# A two-helix minibinder against a Bacteroidota toxin

The binder covers a mostly helical surface of this toxin, where isoleucine, leucine and methionine side chains lie among lysines and arginines. No binding measurements enter this account: every structure and outcome is a prediction.

Target sequence, possibly one domain of the toxin: MIIRFSNSYLESIAKDESIKGKPKYDKSVIIKFKKTLKILQRMPDTKSLRLLNSLNFEPLKGKLKGKYSVRVDYHYRLIFLIEQDEITVTEILLIEDLSNHYQ

Starting binder, 84 residues: SSESEFDDDEEFEAFLDEFDELLKRVQKLKERAKKSSGKGKSKKSKELEEEILELIKMIDRMIQRFFKKDDKEDEEEERKYLRQ

This is the structural model for those sequences.
Amino acid sequence: MIIRFSNSYLESIAKDESIKGKPKYDKSVIIKFKKTLKILQRMPDTKSLRLLNSLNFEPLKGKLKGKYSVRVDYHYRLIFLIEQDEITVTEILLIEDLSNHYQ
Amino acid sequence: SSESEFDDDEEFEAFLDEFDELLKRVQKLKERAKKSSGKGKSKKSKELEEEILELIKMIDRMIQRFFKKDDKEDEEEERKYLRQ
Repeated sequence: MIIRFSNSYLESIAKDESIKGKPKYDKSVIIKFKKTLKILQRMPDTKSLRLLNSLNFEPLKGKLKGKYSVRVDYHYRLIFLIEQDEITVTEILLIEDLSNHYQ
Repeated sequence: SSESEFDDDEEFEAFLDEFDELLKRVQKLKERAKKSSGKGKSKKSKELEEEILELIKMIDRMIQRFFKKDDKEDEEEERKYLRQ
């Protein structure tokens, strides 16, 4: 699958770019976030992703309806949209947030 | 977990290599099952699907082992400590 970002802060973290100011996430969370992205990138589609209980792939409800999450660690979930690339038919995960506040 | 857990880049790369190999095997078996079902070999096709499912379970266990081993303990420990 293709990983893209709508969150420039998370994109900078994923690209190992320097971040100005106070870090929003602990280093251990950042490392797990990066490792989770590498696993997601290798998965062929979200249908296969759903079979991996360890990631706890779930649709979200309420105000986040239409969005999805996977588990990054005990506290954090990665929140994203699923789109399809019109040329390759490959699914795109549009990364929006890394959150420890999920409802 | 250890503070050098991400000095484990070589270990994680080996994990990704094994992950990629298992996914490749899954793809090969899917292609064989597709060709086998065209010949009416439903028993053989069913055996291939079972093998595919076993590979997916292995992949899931690999991921669990890499991420889950400390997650519950870390959360439990942290919540107890912070929620005095």

Initially, the binder's first helix lays Phe12, Phe15, Leu16, Phe19 and Leu23 along the target's Lys35–Met43 stretch, while binder Asp20 pairs with target Arg42. The second helix meets target Ile39, Leu51–Ser54 and Arg71. Mutations always refer to the binder. Each mutant is built from and compared with the current lead, the best design up to that point.

## Along the target's Lys35–Asp45 stretch

Q: What does Phe19Arg/Glu78His do to the starting design?

A: It is predicted to be deleterious, and the starting design remains the lead. Phe19 rests against target Ile39, Arg42 and Met43. Arginine hydrogen-bonds to the backbone there but gives up packing on Ile39 and Met43, and brings its positive charge close to Arg42. His78 also loses Glu78's hydrogen bond to target His75, so either mutation could be responsible.

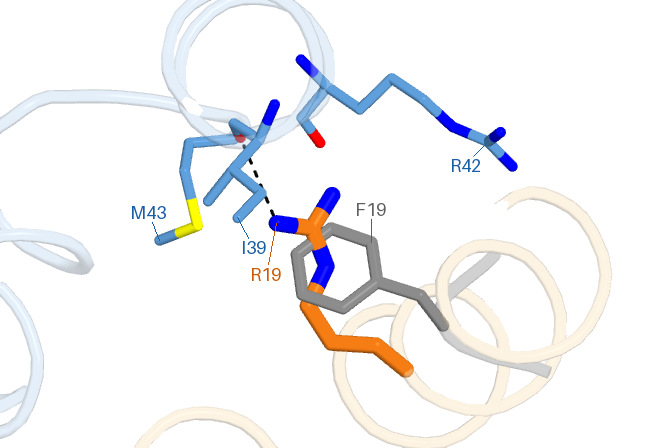
Phe19Arg beside target Ile39, Arg42 and Met43, with the old side chain gray, the new one orange and target residues blue. Each close-up shows one of several predicted models, with close polar atoms joined by dashes; the text follows the consensus of the predictions, so the two can differ.

Q: How does Leu23Val fare?

A: It scores above the starting design and becomes the current lead. Leucine packs against target Arg42, whereas valine only grazes Arg42 and Pro44. Binder Ile59 now reaches target Leu52, so the shorter side chain may let the helices settle differently.

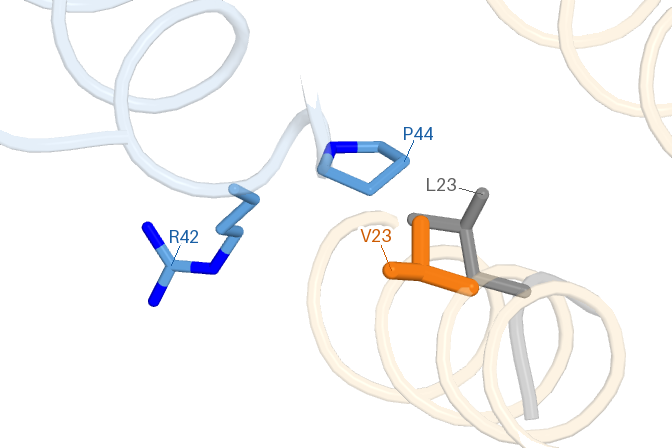
Leu23Val near target Arg42 and Pro44.

Q: What is the effect of Phe19Met/Gln64Lys?

A: The pair is superior by the score and is carried forward. Met19 keeps the ring's contacts with target Ile39 and Met43, plausibly because a flexible, nonpolar chain fits that patch. Lys64 adds target Asn53 to an existing Ser54 contact. Binder Phe12 also reaches target Ile39, and binder Ile63 reaches target Leu52. Neither mutation can be credited alone.

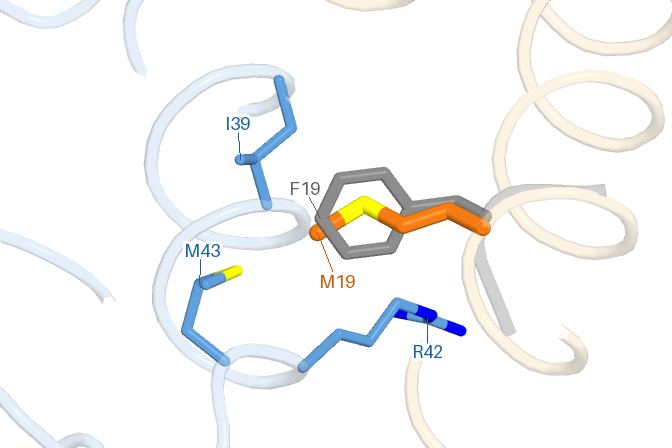
Phe19Met with target Ile39, Arg42 and Met43.

Q: What happens with Phe12Leu/Leu16Phe/Ile59Ser?

A: This mutant scores far below the current lead and is dropped. Leu12 loses target Lys35 and Lys38, and Ser59 hardly reaches target Leu52. Phe16 moves onto target Ile39 and Met43, while binder Met19 loses both and Phe15 loses Ile39. The new ring may be displacing its neighbors, though all three mutations could contribute.

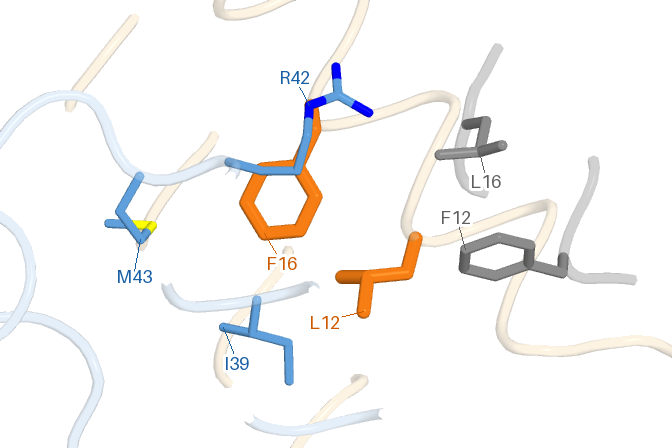
Leu16Phe and Phe12Leu near target Ile39, Arg42 and Met43, with the old binder laid onto the new pose.

Q: How does Lys30Met/Ser36Ala/Ser37Arg compare?

A: It is predicted to be beneficial and takes over as the current lead. Position 30 trades a salt bridge with target Asp45 for nonpolar packing on Pro44, and binder Met19 picks up target Arg42. Positions 36 and 37 make no lasting target contact before or after. Met30 is the most direct explanation, but effects on the binder's own fold remain possible.

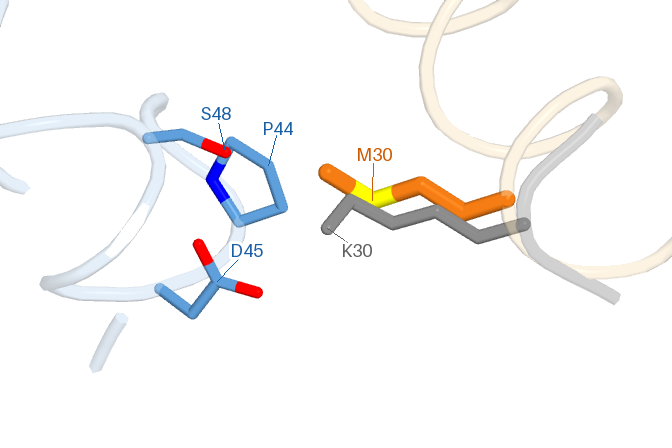
Lys30Met near target Pro44, Asp45 and Ser48.

## The flanks: target Leu51, Arg71, Lys32 and Lys35

Q: What comes of Ile56Leu/Asp71Glu?

A: The mutant scores level with the current lead, which stays. Leucine covers target Ser48 and Leu51 just as isoleucine does. Glu71 loses the salt bridge that Asp71 makes with target Arg71, suggesting that this pairing is dispensable here.

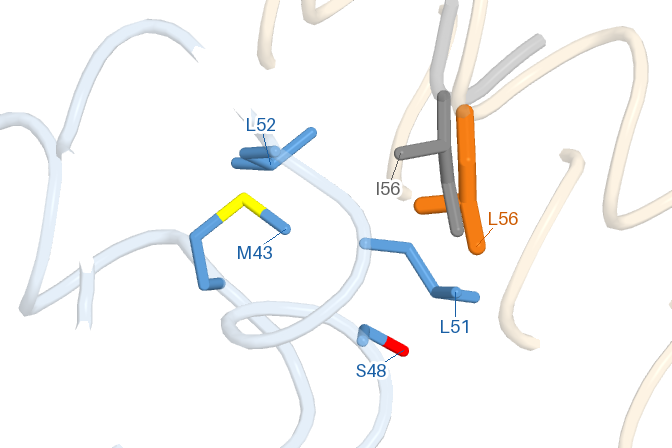
Ile56Leu among target Met43, Ser48, Leu51 and Leu52.

Q: What does Asp70Glu do?

A: It is predicted to be neutral and is not adopted. The longer acid keeps its contact with target Lys32 and adds a salt bridge to Lys35. Exposed charge pairs compete with water, which may explain the lack of gain.

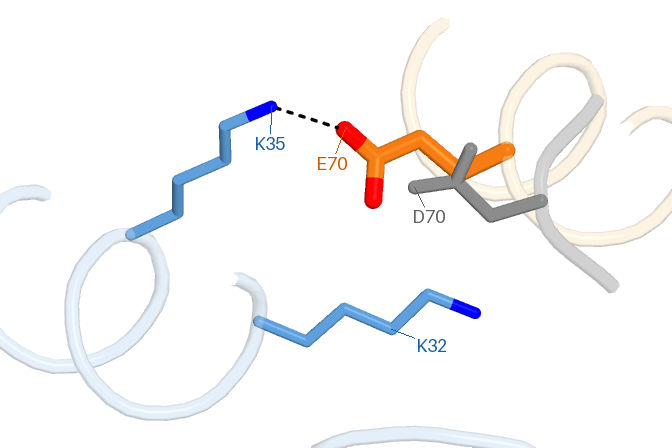
Asp70Glu beside target Lys32 and Lys35.

Q: And Phe66His/Asp70Glu?

A: This combination is superior by the score, giving a new lead. Glu70 again bridges to target Lys35, which His66 brushes; Phe66 has no stable target contact. Binder Asp60 and Lys64 gain backbone hydrogen bonds to target Ser54. Since Asp70Glu alone is neutral, the gain appears to need His66, by itself or together with Glu70.

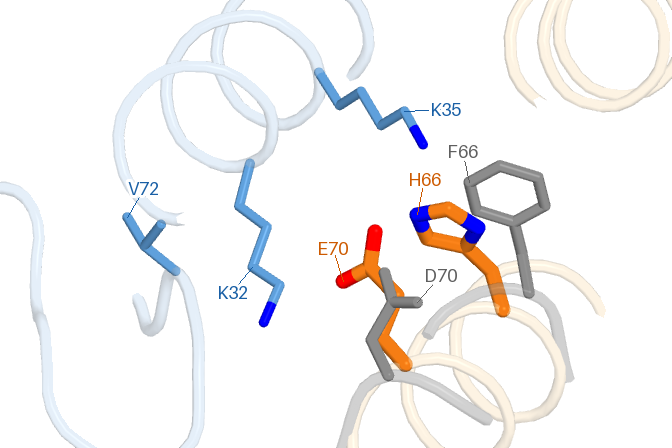
Asp70Glu and Phe66His near target Lys32, Lys35 and Val72.

Q: How does Asp8Ile turn out?

A: It is neither superior nor inferior by the score, so Asp8 stays. Isoleucine packs against target Lys35, which aspartate only skims, and binder Glu5 and Phe6 reach target Lys27. Extra contact at this edge seems to count for little.

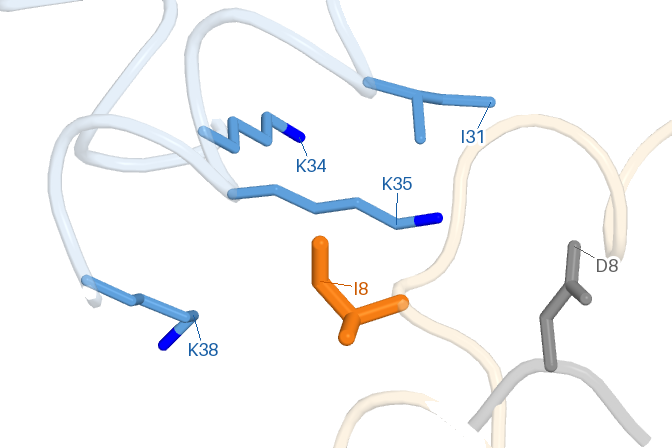
Asp8Ile near target Ile31, Lys34, Lys35 and Lys38, with the old binder laid onto the new pose.

## The target's Leu52–Leu55 patch and positions outside it

Q: What is the result of Gly38Lys/Ile63Leu?

A: The pair is predicted to be neutral, leaving the lead unchanged. Binder position 38 stays clear of the target. Ile63 contacts target Leu52 and Ser54, whereas leucine contacts Ile39, Leu52 and Leu55. This nonpolar patch apparently accepts either shape.

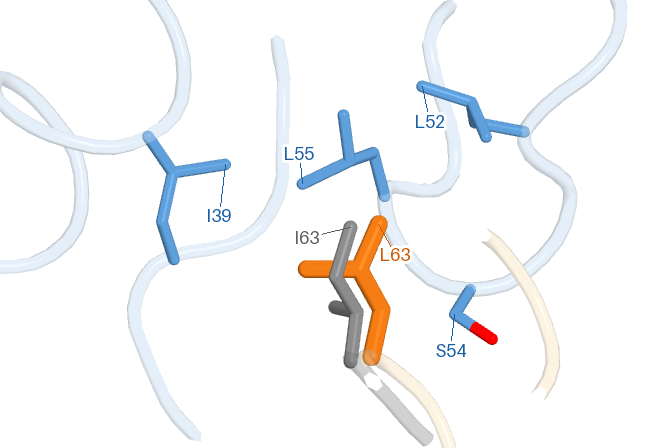
Ile63Leu among target Ile39, Leu52, Ser54 and Leu55.

Q: How about Ile63Leu/Arg83Asn?

A: It scores about the same as the current lead and is not kept. Leu63 makes the same three-way contact with target Ile39, Leu52 and Leu55, while neither residue at binder position 83 engages the target. This supports treating leucine and isoleucine as interchangeable at 63.

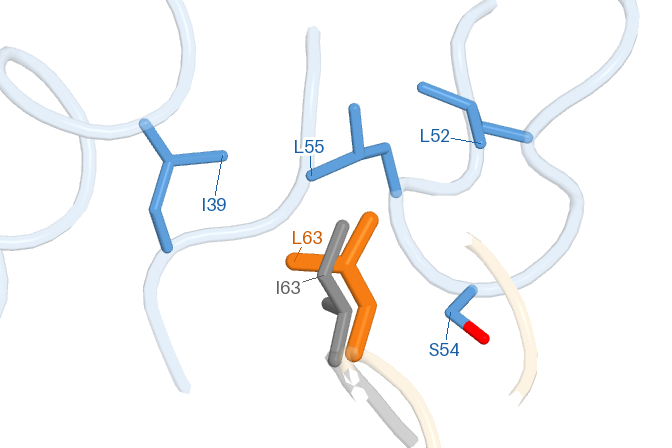
Ile63Leu with target Ile39, Leu52, Ser54 and Leu55.

Q: What effect does Glu51Gln have?

A: The score is essentially unmoved, and the lead stands. Neither side chain holds a target contact, so removing this charge leaves the interface much as it is.

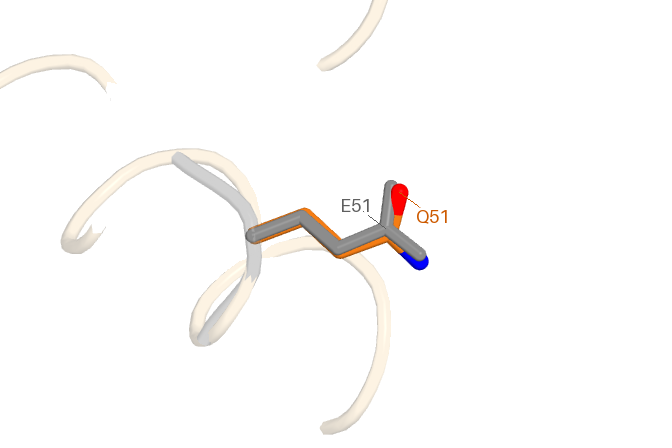
Glu51Gln, with no target residue close enough to be drawn.

Q: How does Val23Gln/Ile63His fare?

A: It is predicted to be strongly deleterious and is discarded. Gln23, like valine, only grazes target Arg42, Met43 and Pro44. His63 hydrogen-bonds to target Ser54 but leaves Leu52, placing a polar ring against Ile39 and Leu55. Binder Asp60 also loses a backbone hydrogen bond to Ser54. Burying histidine is a plausible cost, though Gln23 may share the blame.

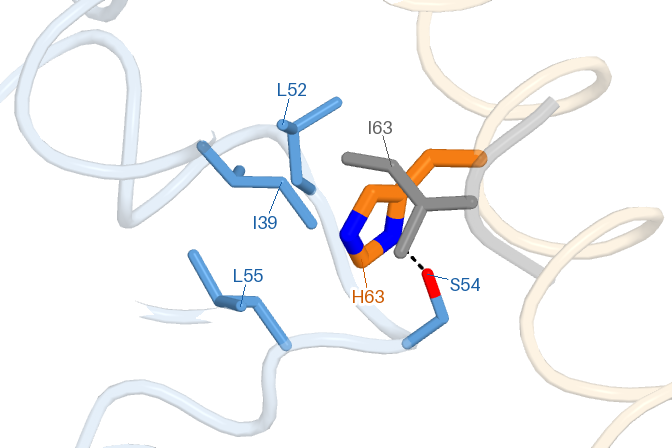
Ile63His among target Ile39, Leu52, Ser54 and Leu55.

## Both helices and the target's basic residues

Q: What does Phe12Leu do on its own?

A: It scores below the current lead, so Phe12 is retained. The ring spans target Lys35, Lys38 and Ile39, whereas leucine holds only Lys35. A broad aromatic face probably suits the hydrocarbon stems of the two lysines, and leucine cannot cover as much.

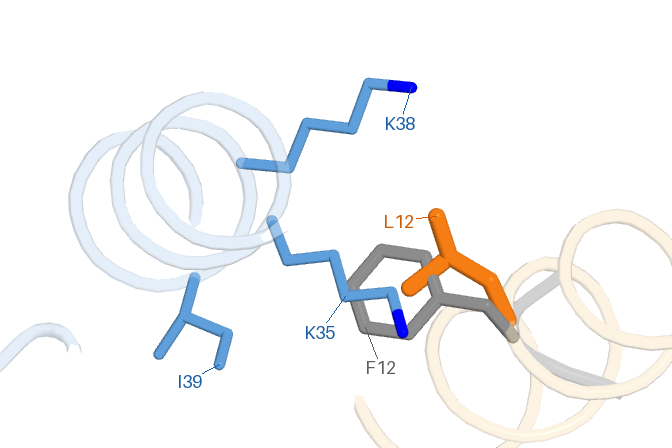
Phe12Leu against target Lys35, Lys38 and Ile39.

Q: What follows from Leu16Val/Asp71Glu/Asp74Gly?

A: The mutant is far inferior by the score and is set aside. Val16 keeps target Lys38 but falls short of Arg42. Glu71 loses the bridge to target Arg71, and Gly74 loses one to target Lys32, although it also removes an acid close to target Asp73. Asp71Glu was tolerated earlier alongside Ile56Leu, so suspicion falls on the reduced packing at 16 and on the helix-weakening glycine.

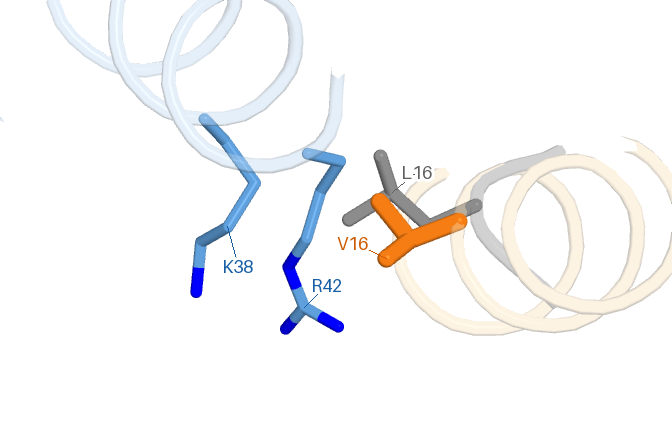
Leu16Val beside target Lys38 and Arg42.

Q: How does Glu78Ala compare?

A: It is predicted to be neutral, and Glu78 stays. The starting design's hydrogen bond to target His75 is already absent from the current lead, so alanine has no steady contact to lose.

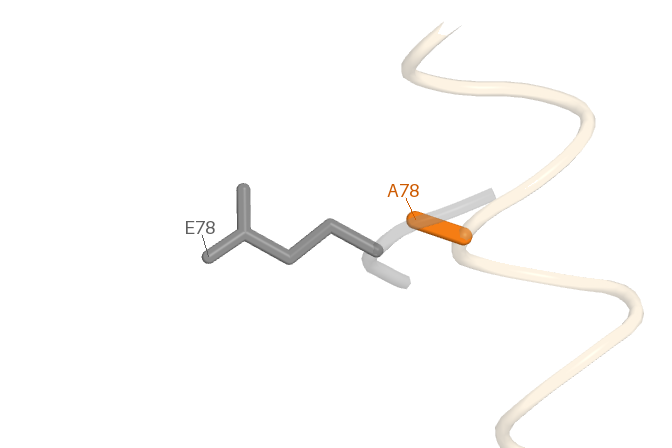
Glu78Ala, with no target residue near enough to be drawn.

Q: What happens with Val23Asp/Glu70Asp?

A: The pair scores far below the current lead and is rejected. Asp70 keeps target Lys32 but loses the Lys35 salt bridge, while Asp23 lightly touches target Arg42 and Pro44. The two acids at 70 scored alike before His66 arrived, which casts suspicion on Asp23, a charge that gains no salt bridge. The contacts alone do not explain so large a drop.

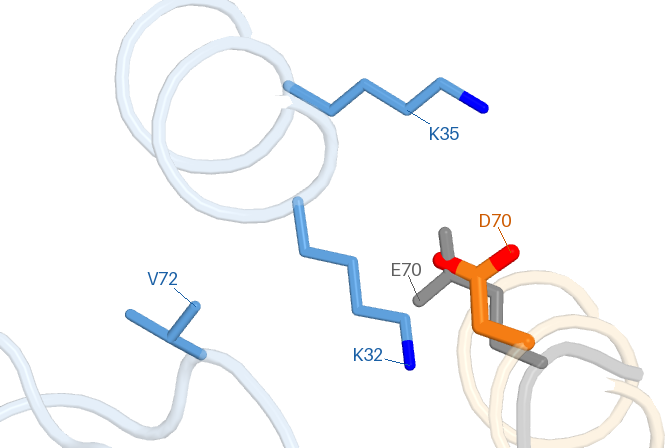
Glu70Asp near target Lys32, Lys35 and Val72.

Q: What is the outcome of Ile56Leu/Lys64Tyr?

A: It ties roughly with the current lead, which is kept. Leu56 again preserves the packing on target Ser48 and Leu51. Tyr64 has only slight contact with target Ser54 and loses Lys64's backbone hydrogen bond to it, so that bond seems inessential.

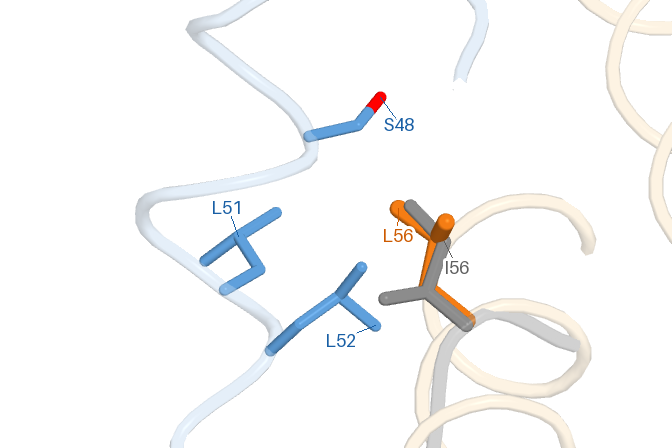
Ile56Leu with target Ser48, Leu51 and Leu52.

Q: How does Phe12Glu/Phe67Gln score?

A: It is inferior to the current lead and is not adopted. Glu12 forms a salt bridge with target Lys38 but abandons the ring's packing on Lys35, Lys38 and Ile39. Gln67 hydrogen-bonds to the target backbone at Ser54 but loses Phe67's contacts with Leu55 and Arg71. The new polar bonds apparently do not repay the lost packing, though the two effects cannot be separated.

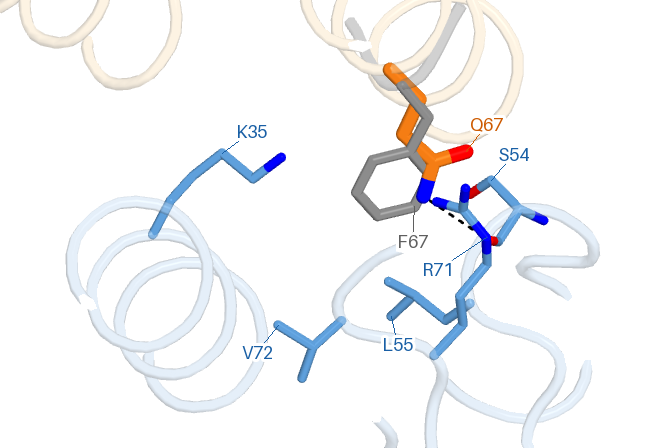
Phe67Gln near target Lys35, Ser54, Leu55, Arg71 and Val72.

## The whole interface

The best design carries Phe19Met/Leu23Val/Lys30Met/Ser36Ala/Ser37Arg/Gln64Lys/Phe66His/Asp70Glu. It scores far above the starting design, and its interface is predicted with confidence.

Final binder: SSESEFDDDEEFEAFLDEMDELVKRVQKLMERAKKARGKGKSKKSKELEEEILELIKMIDRMIKRHFKKEDKEDEEEERKYLRQ

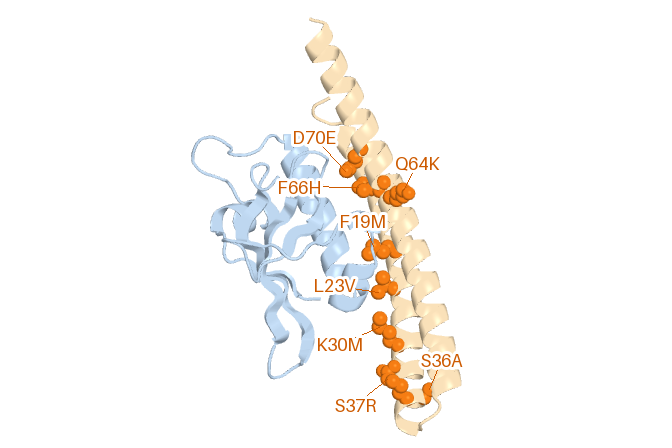
The final complex, with the target pale blue, the binder pale orange and side chains that differ from the start as orange spheres.

On the first helix, the predictions favor nonpolar cover for the target's Lys35–Pro44 stretch: an aromatic ring at binder position 12, phenylalanine at 15, leucine at 16, methionine at 19, a compact valine at 23 and methionine at 30. The evidence is firmest at 12 and 23, where single mutations were tested.

On the second helix, they favor isoleucine or leucine at 56 and 63, with Ile59 and Phe67 completing the cover of target Leu51, Leu52 and Leu55. His66 with Glu70 suits the edge by target Lys35. Binder Asp20, paired with target Arg42, and Asp60, hydrogen-bonded to target Asn53 and Ser54, persist in the final design but were never varied. Binder positions 8, 38, 51, 64, 78 and 83 tolerate the substitutions tried.

The predictions argue against shrinking Phe12 and, from combined mutants only, against resizing Leu16, putting glycine at 74, or placing polar or charged side chains at 12, 19, 23, 59, 63 or 67. Although this surface is rich in positive charge, the models favor preserving nonpolar packing over adding salt bridges.